User: The target is a YppE family protein from Bacillus.

Target sequence: MKYKELARSTELLQQYNQELGSIYDRVKQKGEPEDFFTIVKPFADKVKDEIELWEPLVLKWINQEKPKYFYKQQVENLKENITTVSVQAFFPKTGAKRFKELVRSNQYNLDSILKRINM

Starting binder: MDKKVYRRLKKALDNLKAEEFIEIAFDYYEDDKEELVEILAEVIKNSKKLSKEQQEIIEFAIYLLEKFLEAKGKKQSKEIRAELEKKKN

In silico complex, binder last:
């Protein structure tokens, strides 16, 4: 596979996005926050670090393969949206419908990248 | 300025009660967004040298405000970030 590292990083972000969806439901149902230093901050940092690794990889792929209808703006939007869910999941002030729409949008875009790489 | 909210935020920050700090900030945000920014800036200004952990709490709270408050929050958080930068040195 030509883009093995991009595929691995994209799959990991996909996993984090799914976990964040579950975290939102758990924290909202529980009605109490998770421990900041042992749970919240480490998970948010993990997501942030993976996005920082992922971004140059996906931009390189776009530059080399010029995939149809997937541009630098989509990368920026996806980065912002994954970051947003990574912090909002732990402090679920956002309504569930809007949060889950964002999680589903992230899932769709990450899956689109994986499908294009694996053709 | 709401001195009760200020004292609660300062105490939470001093004792590294991150979850309490964040929840107090968001609860007061619903009451008066502009005053929350002033209170947070005052908490930072009246802190001596912020520990790395205290900086992490404040940075996360600012980040949540930006994501939760949309474009308006990004403008308001700029003042808080400026005060935070003064305390990193």
């Amino acid at each position: 596979m030509k883009y093995k590292e991009l595929a691995r990083s994209t799959e990991l972000l996909q996993q984090y996005n799914q976990e964040l969806g579950s975290i939102y439901d758990r924290v909202k149902q529980k009605g109490e926050p998770e421990d900041f230093f042992t749970i919240v901050k480490p998970f948010a940092d993990k997501v942030k670090d993976e996005i920082e690794l992922w971004e140059p990889l996906v931009l390189k792929w776009i530059n080399q393969e010029k995939p149809k209808y997937f541009y630098k703006q989509q990368v920026e939007n996806l980065k912002e949206n994954i970051t947003t869910v990574s912090v909002q999941a732990f402090f679920p002030k956002t309504g569930a419908k809007r949060f889950k729409e964002l999680v589903r949008s992230n899932q769709y875009n990450l899956d689109s990248i994986l499908k294009r790489i694996n053709m | 300025m709401d001195k009760k909210v200020y004292r609660r935020l300062k105490k939470a920050l001093d004792n590294l009660k991150a979850e309490e700090f964040i929840e107090i900030a968001f609860d007061y945000y619903e009451d008066d967004k502009e005053e929350l920014v002033e209170i947070l800036a005052e908490v930072i200004k009246n802190s001596k040298k912020l520990s790395k952990e205290q900086q992490e709490i404040i940075e996360f709270a600012i980040y949540l405000l930006e994501k939760f408050l949309e474009a308006k929050g990004k403008k308001q958080s700029k003042e808080i970030r400026a005060e935070l930068e003064k305390k990193k040195n």

Reply: However plausible they seem, the structures and binding effects that follow are computed, not measured.

User: Explain what F60I with K74H does to binding.

Reply: It is predicted to impair binding severely. The binder's Phe60 lies against the target's Phe36, Val40, Val87 and Phe91, while Lys74 has no stable contact. The variant cannot be placed reliably on the target. A smaller, branched isoleucine may fill that hydrophobic patch poorly, though the two substitutions are not separated. The start remains the running best.

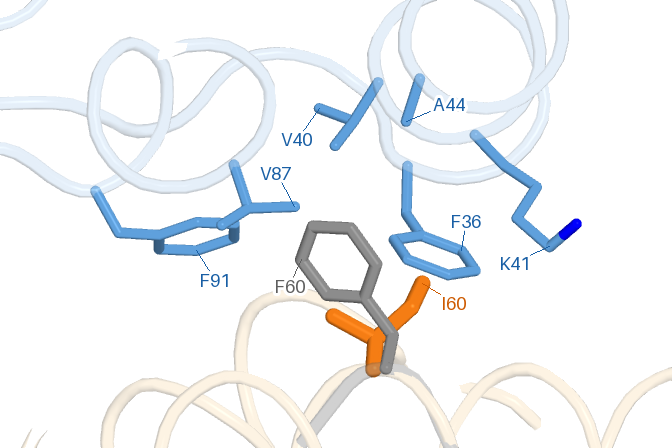
F60I overlaid on the earlier pose near target Phe36, Val40, Val87 and Phe91, with the old side chain gray, the new one orange and target residues blue. The close-ups each come from a single predicted structure, whose polar contacts are dashed; a bond that most other predictions lack is treated as absent in the text.

User: Were the binder to carry E23V and F26E, how would it fare?

Reply: Likely worse than the running best, by the predictions. In the binder's second helix, Val23 grazes the target's Lys93, but Glu26 loses the light touch Phe26 had with that lysine. The binder's Ala18 also reaches the target's Phe37. These small shifts explain little, and the pair is dropped.

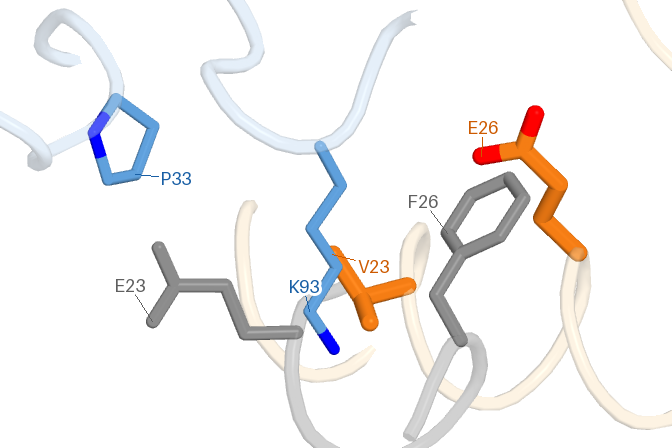
E23V and F26E, with target Pro33 and Lys93.

User: Is binding lost with E23F and L64M?

Reply: Yes, predicted binding declines. The binder shifts, with its Phe23 meeting the target's Phe91 and Lys93, and its Phe26 meeting Gln88. However, Met64 gives up leucine's contact with the target's Val87 and Phe91, and the binder's Asp27 loses its salt bridge to Lys93. The new contacts apparently fail to compensate, so neither substitution stays.

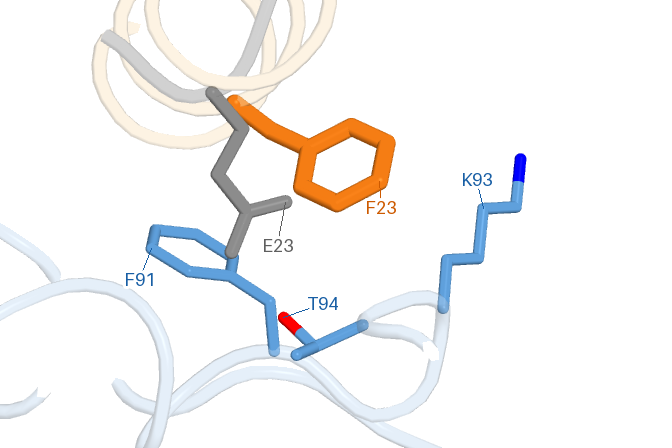
E23F near target Phe91, Lys93 and Thr94, with the old binder overlaid on the new pose.

User: With F60S, Y63T, L64H and K67W, is binding tightened or loosened?

Reply: Greatly loosened, by the look of the model, which finds no dependable arrangement. All four original residues line the binder's fourth helix and touch the target's Val87, with Tyr63 and Lys67 also reaching Thr83. Smaller or more polar residues at 60, 63 and 64 probably strip this hydrophobic face, but no single substitution can be blamed. The set is discarded.

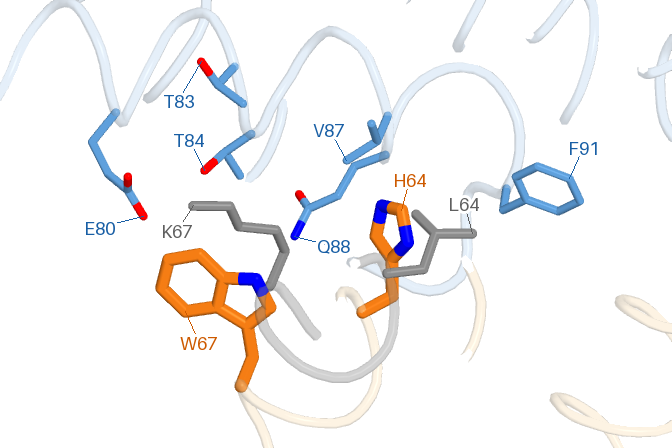
K67W and L64H overlaid on the earlier pose, near target Thr83, Val87 and Phe91.

User: Would ordering F60T with K74N give me a better binder than I have now?

Reply: No, a much worse one is predicted, with no trustworthy placement. The binder's Lys74 lies outside the interface, so suspicion again falls on losing Phe60. Threonine is small and partly polar, an unlikely match for the target's Phe36, Val40, Val87 and Phe91. The start stays.

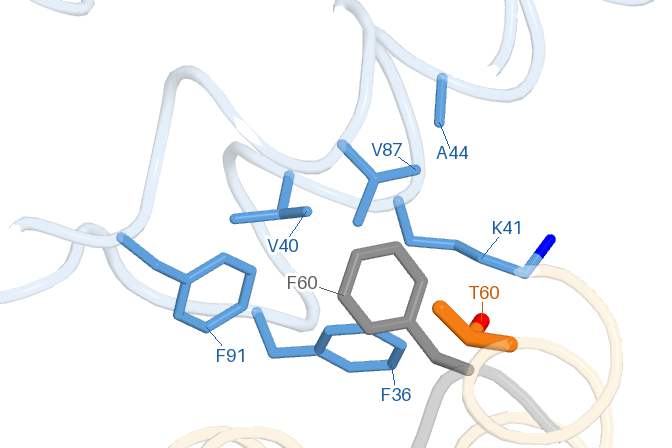
F60T, with target Phe36, Val40, Val87 and Phe91.

User: What do E19D, E23T, E53S and L64M do to binding?

Reply: They sharply impair predicted binding, leaving the binder's placement uncertain. Its Glu19 had a hydrogen bond to the backbone of the target's Phe36, Glu53 rested on Phe37, and Leu64 on Val87 and Phe91, while Glu23 was free. Aspartate may be too short to keep that bond while still repelling the target's Asp35, but several contacts change at once. Nothing is kept.

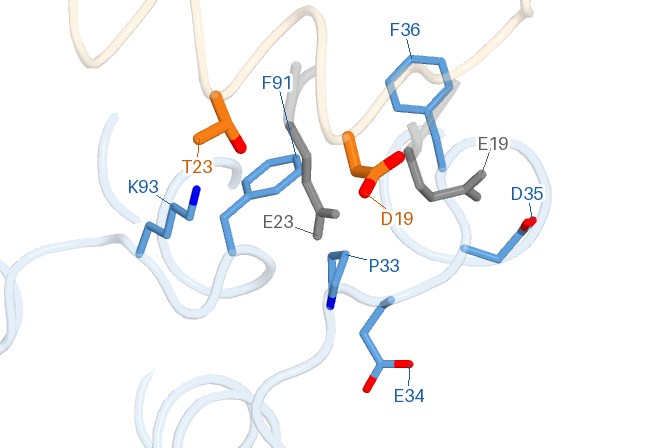
E19D and E23T, with target Pro33, Asp35, Phe36 and Lys93.

User: How would L16V with D27N fare against the running best?

Reply: Likely better, according to the model. In a binder loop, Val16 settles against the target's Phe37, which leucine only brushed. Asn27 gives up the salt bridge to the target's Lys93. Meanwhile, the binder's Ala18, Phe26 and Ile57 gain contact with the target's Phe37, Gln88 and Phe36, respectively. Closer packing seems to outweigh the lost charge pair, and this becomes the running best.

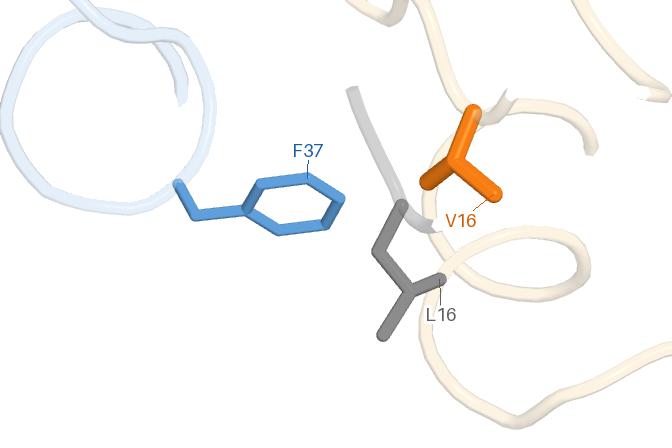
L16V beside target Phe37.

User: Is binding lost with E56F and F68V?

Reply: Yes, it is expected to decline. The binder's Glu56 lay against the target's Phe37 and Lys41, where its negative charge suits the lysine. Phe56 instead meets the patch around Phe36, Val87 and Phe91, with the binder docked differently. Val68 loses the contact Phe68 made with the target's Glu80. The new ring may compete for the site Phe60 occupied, and the pair is set aside.

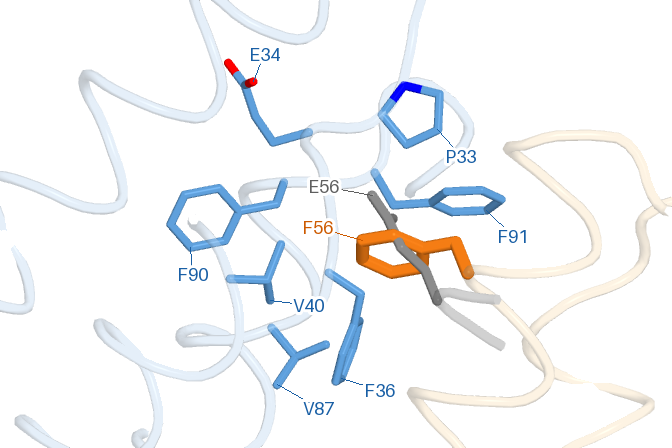
E56F near target Phe36, Val40, Val87 and Phe91, with the old binder overlaid on the new pose.

User: Do A18G and E53K tighten or loosen binding?

Reply: Seemingly neither, in the prediction. The binder's Gly18 only skims the target's Phe36, where alanine touched both Phe36 and Phe37. Lys53 rests on Phe37 as glutamate did, suggesting that the side chain's carbon stem matters more than its charge. The binder's Phe68 also reaches the target's Thr84. The running best is unchanged.

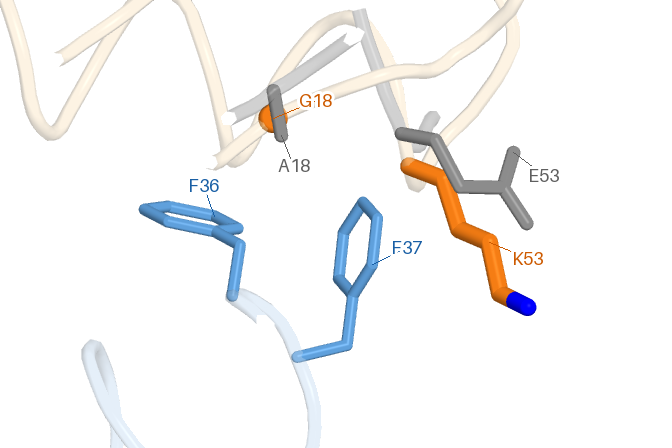
A18G and E53K, with target Phe36 and Phe37.

User: Would ordering E23I with L64Y give me a better binder?

Reply: No, a far worse one is predicted, and it finds no convincing fit. In the running best, Glu23 lies against the target's Phe91, and Leu64 lightly touches Thr83 and Val87. Tyrosine may be too bulky there, or branched isoleucine may sit poorly at 23. Both are dropped.

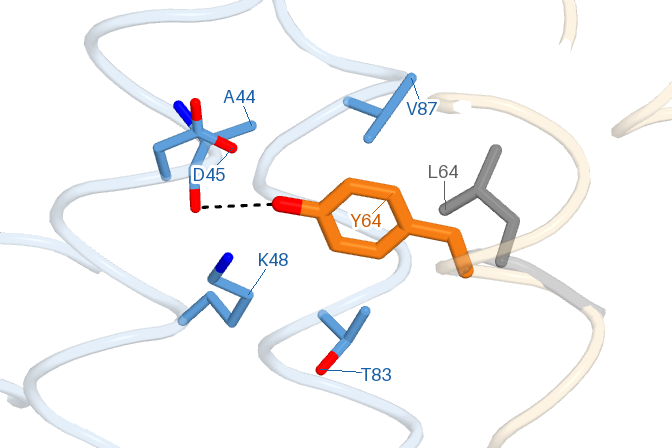
L64Y, with target Ala44, Asp45, Lys48, Thr83 and Val87.

User: Explain what A18G, E19S, E53K and K67M do together.

Reply: They enhance predicted binding. Gly18 and Lys53 behave as in round nine, where they made little difference, which points to the other two substitutions. The binder's Ser19 keeps the hydrogen bond to the backbone of the target's Phe36, adds another to that of Glu34, and removes a negative charge near Asp35. Met67 keeps contact with the target's Thr83 and lies against Lys79, which Lys67 presumably repelled. Relief of either repulsion could help, and all four enter the running best.

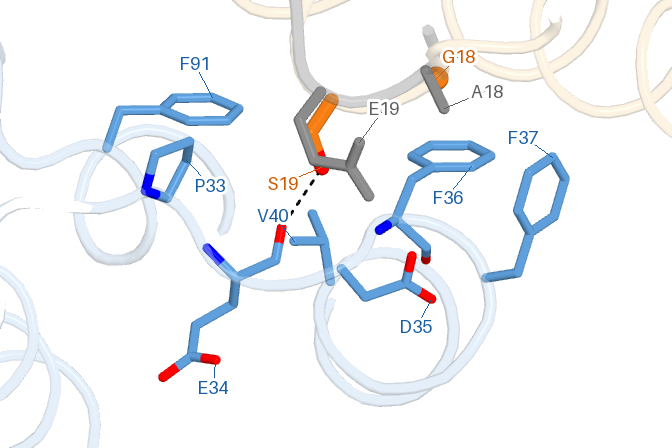
E19S and A18G, with target Glu34, Asp35, Phe36 and Phe37.

User: Were the binder to carry G18M and F60L, how would it fare?

Reply: Likely far worse, as modelled, with no settled position on the target. The binder's Phe60 sits against the target's Phe36, Ala44 and Val87, and leucine may lack the breadth to replace it. Methionine could also crowd Phe36, which Gly18 just brushes. Neither is carried forward.

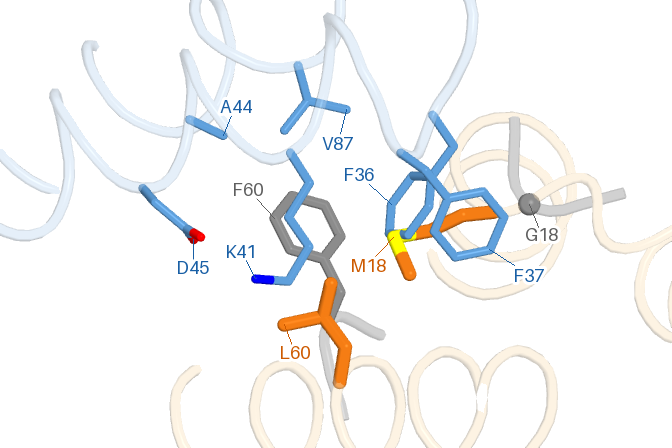
F60L and G18M overlaid on the earlier pose, near target Phe36, Phe37, Ala44 and Val87.

User: Is binding lost with K3L and E79K?

Reply: No, predicted binding is preserved. These positions, in the binder's first and fifth helices, make no lasting contact with the target before or after, which fits the lack of effect. The running best stays.

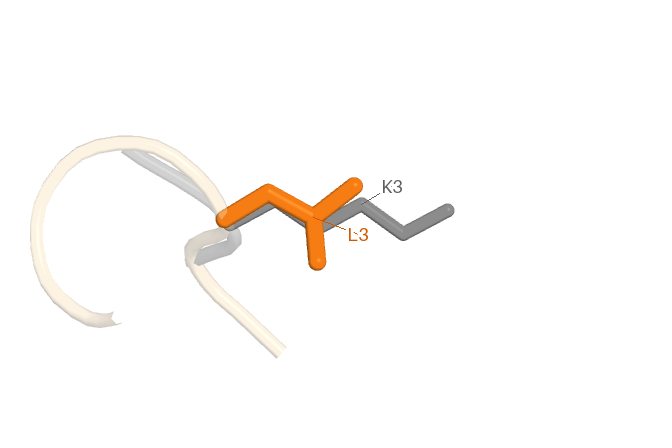
K3L, with no target residue close enough to draw.

User: With S19A, F26M, E56R and F68I, is binding tightened or loosened?

Reply: Much loosened, going by the prediction. The binder's Ala19 has no hydroxyl and loses the hydrogen bonds to the backbone of the target's Glu34 and Phe36. Met26 keeps the target's Val87 but lets go of Thr84 and Gln88. Arg56 touches Phe37 but brings a positive charge near Lys41, and Ile68 only grazes Glu80 and Thr84, where Phe68 rested on Glu80. Each could contribute, and none is kept.

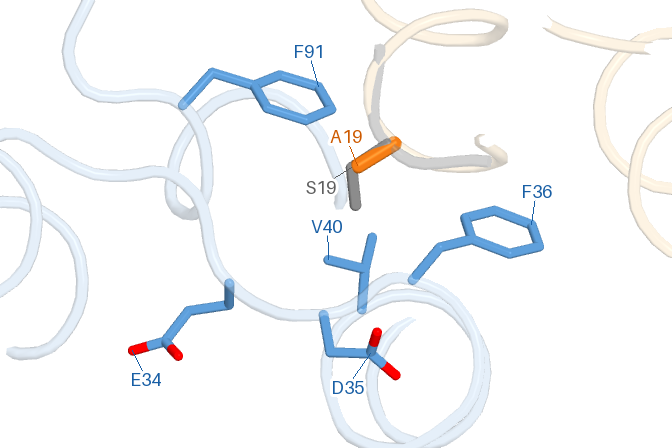
S19A, with target Glu34, Asp35 and Phe36.

User: Would ordering K53M, E56A, M67L and F68Y give me a better binder?

Reply: No, a worse one is expected. The binder's Met53 still meets the target's Phe37, while Ala56 loses glutamate's light contact with Lys41. Leu67 keeps Thr83 but trades Lys79 for Glu80, and Tyr68 keeps Glu80 while adding a hydrogen bond to Thr84. The contacts give no clear cause, though losing the acid near Lys41 may matter. The running best holds.

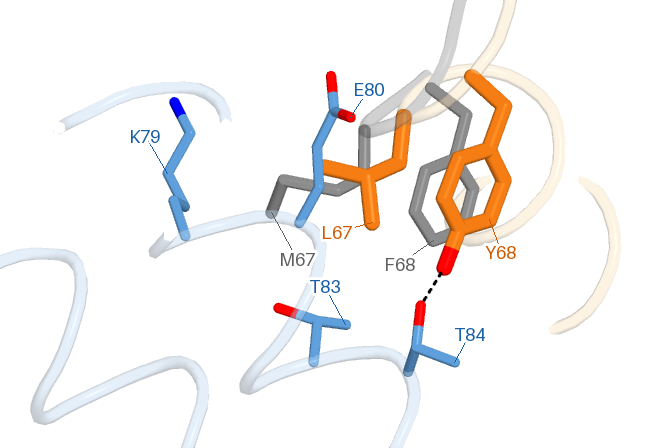
M67L and F68Y, with target Lys79, Glu80, Thr83 and Thr84.

User: What do K4E and Y29I do to binding?

Reply: They are predicted to enhance it. Neither position, in the binder's first and second helices, has a stable target contact before or after, and the binder's Ile22 loses contact with the target's Phe91. The contacts do not explain the gain, which may be indirect. Both join the running best.

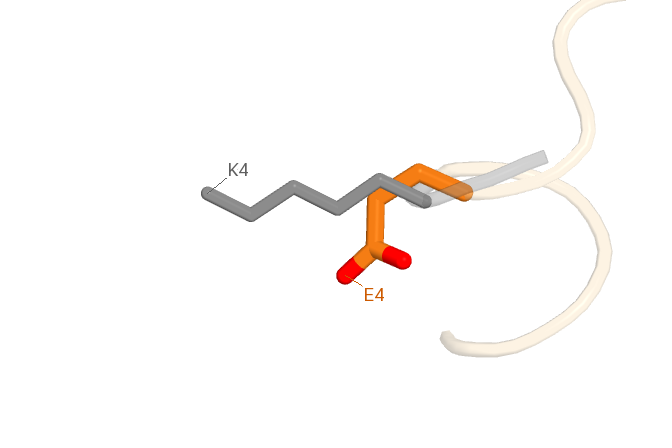
K4E, with no target residue close enough to draw.

User: Which design is best overall, and what does this target want?

Reply: The best carries K4E, L16V, A18G, E19S, D27N, Y29I, E53K and K67M. It is predicted to bind far better than the start, with a confidently modelled interface.

Final binder: MDKEVYRRLKKALDNVKGSEFIEIAFNYIEDDKEELVEILAEVIKNSKKLSKKQQEIIEFAIYLLEMFLEAKGKKQSKEIRAELEKKKN

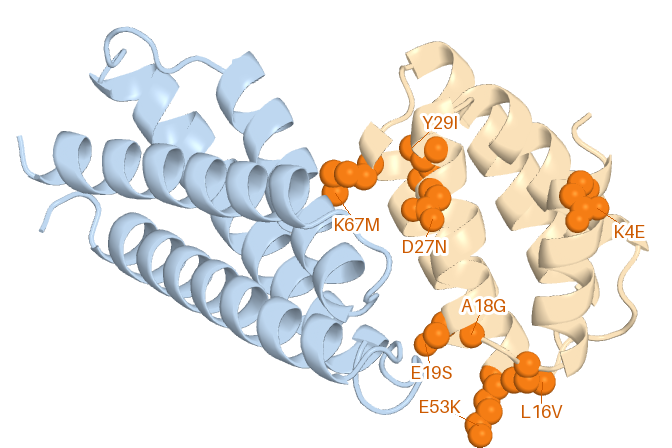
The final complex, with the target pale blue, the binder pale orange and side chains that differ from the start as orange spheres.

The predictions favor hydrophobic cover for the target's Phe36, Phe37 and Val87, supplied by the binder's Val16, Ile22, Phe26, Ile57, Phe60 and Leu64. Phe60 looks especially important, since every variant replacing it fares far worse, although each carries other substitutions too. Position 53 appears to accept either charge on a long side chain resting against Phe37.

Around that core, they favor a small hydrogen-bonding serine at binder position 19 for the backbone of the target's Glu34 and Phe36, and an uncharged methionine at 67 beside Lys79. The binder also keeps Glu56 by the target's Lys41, Glu23 on Phe91, Tyr63 against Lys48 and Thr83, and Phe68 against Glu80. Its Glu30 forms a salt bridge with the target's Arg98, whereas the earlier one to Lys93 seems dispensable.

The predictions argue against shrinking Phe60 or Phe68, replacing Glu23, Phe26 or Leu64, putting a large ring at 56, and placing like charges beside the target's Asp35, Lys41 or Lys79. Because the substitutions come in groups, these preferences remain inferences.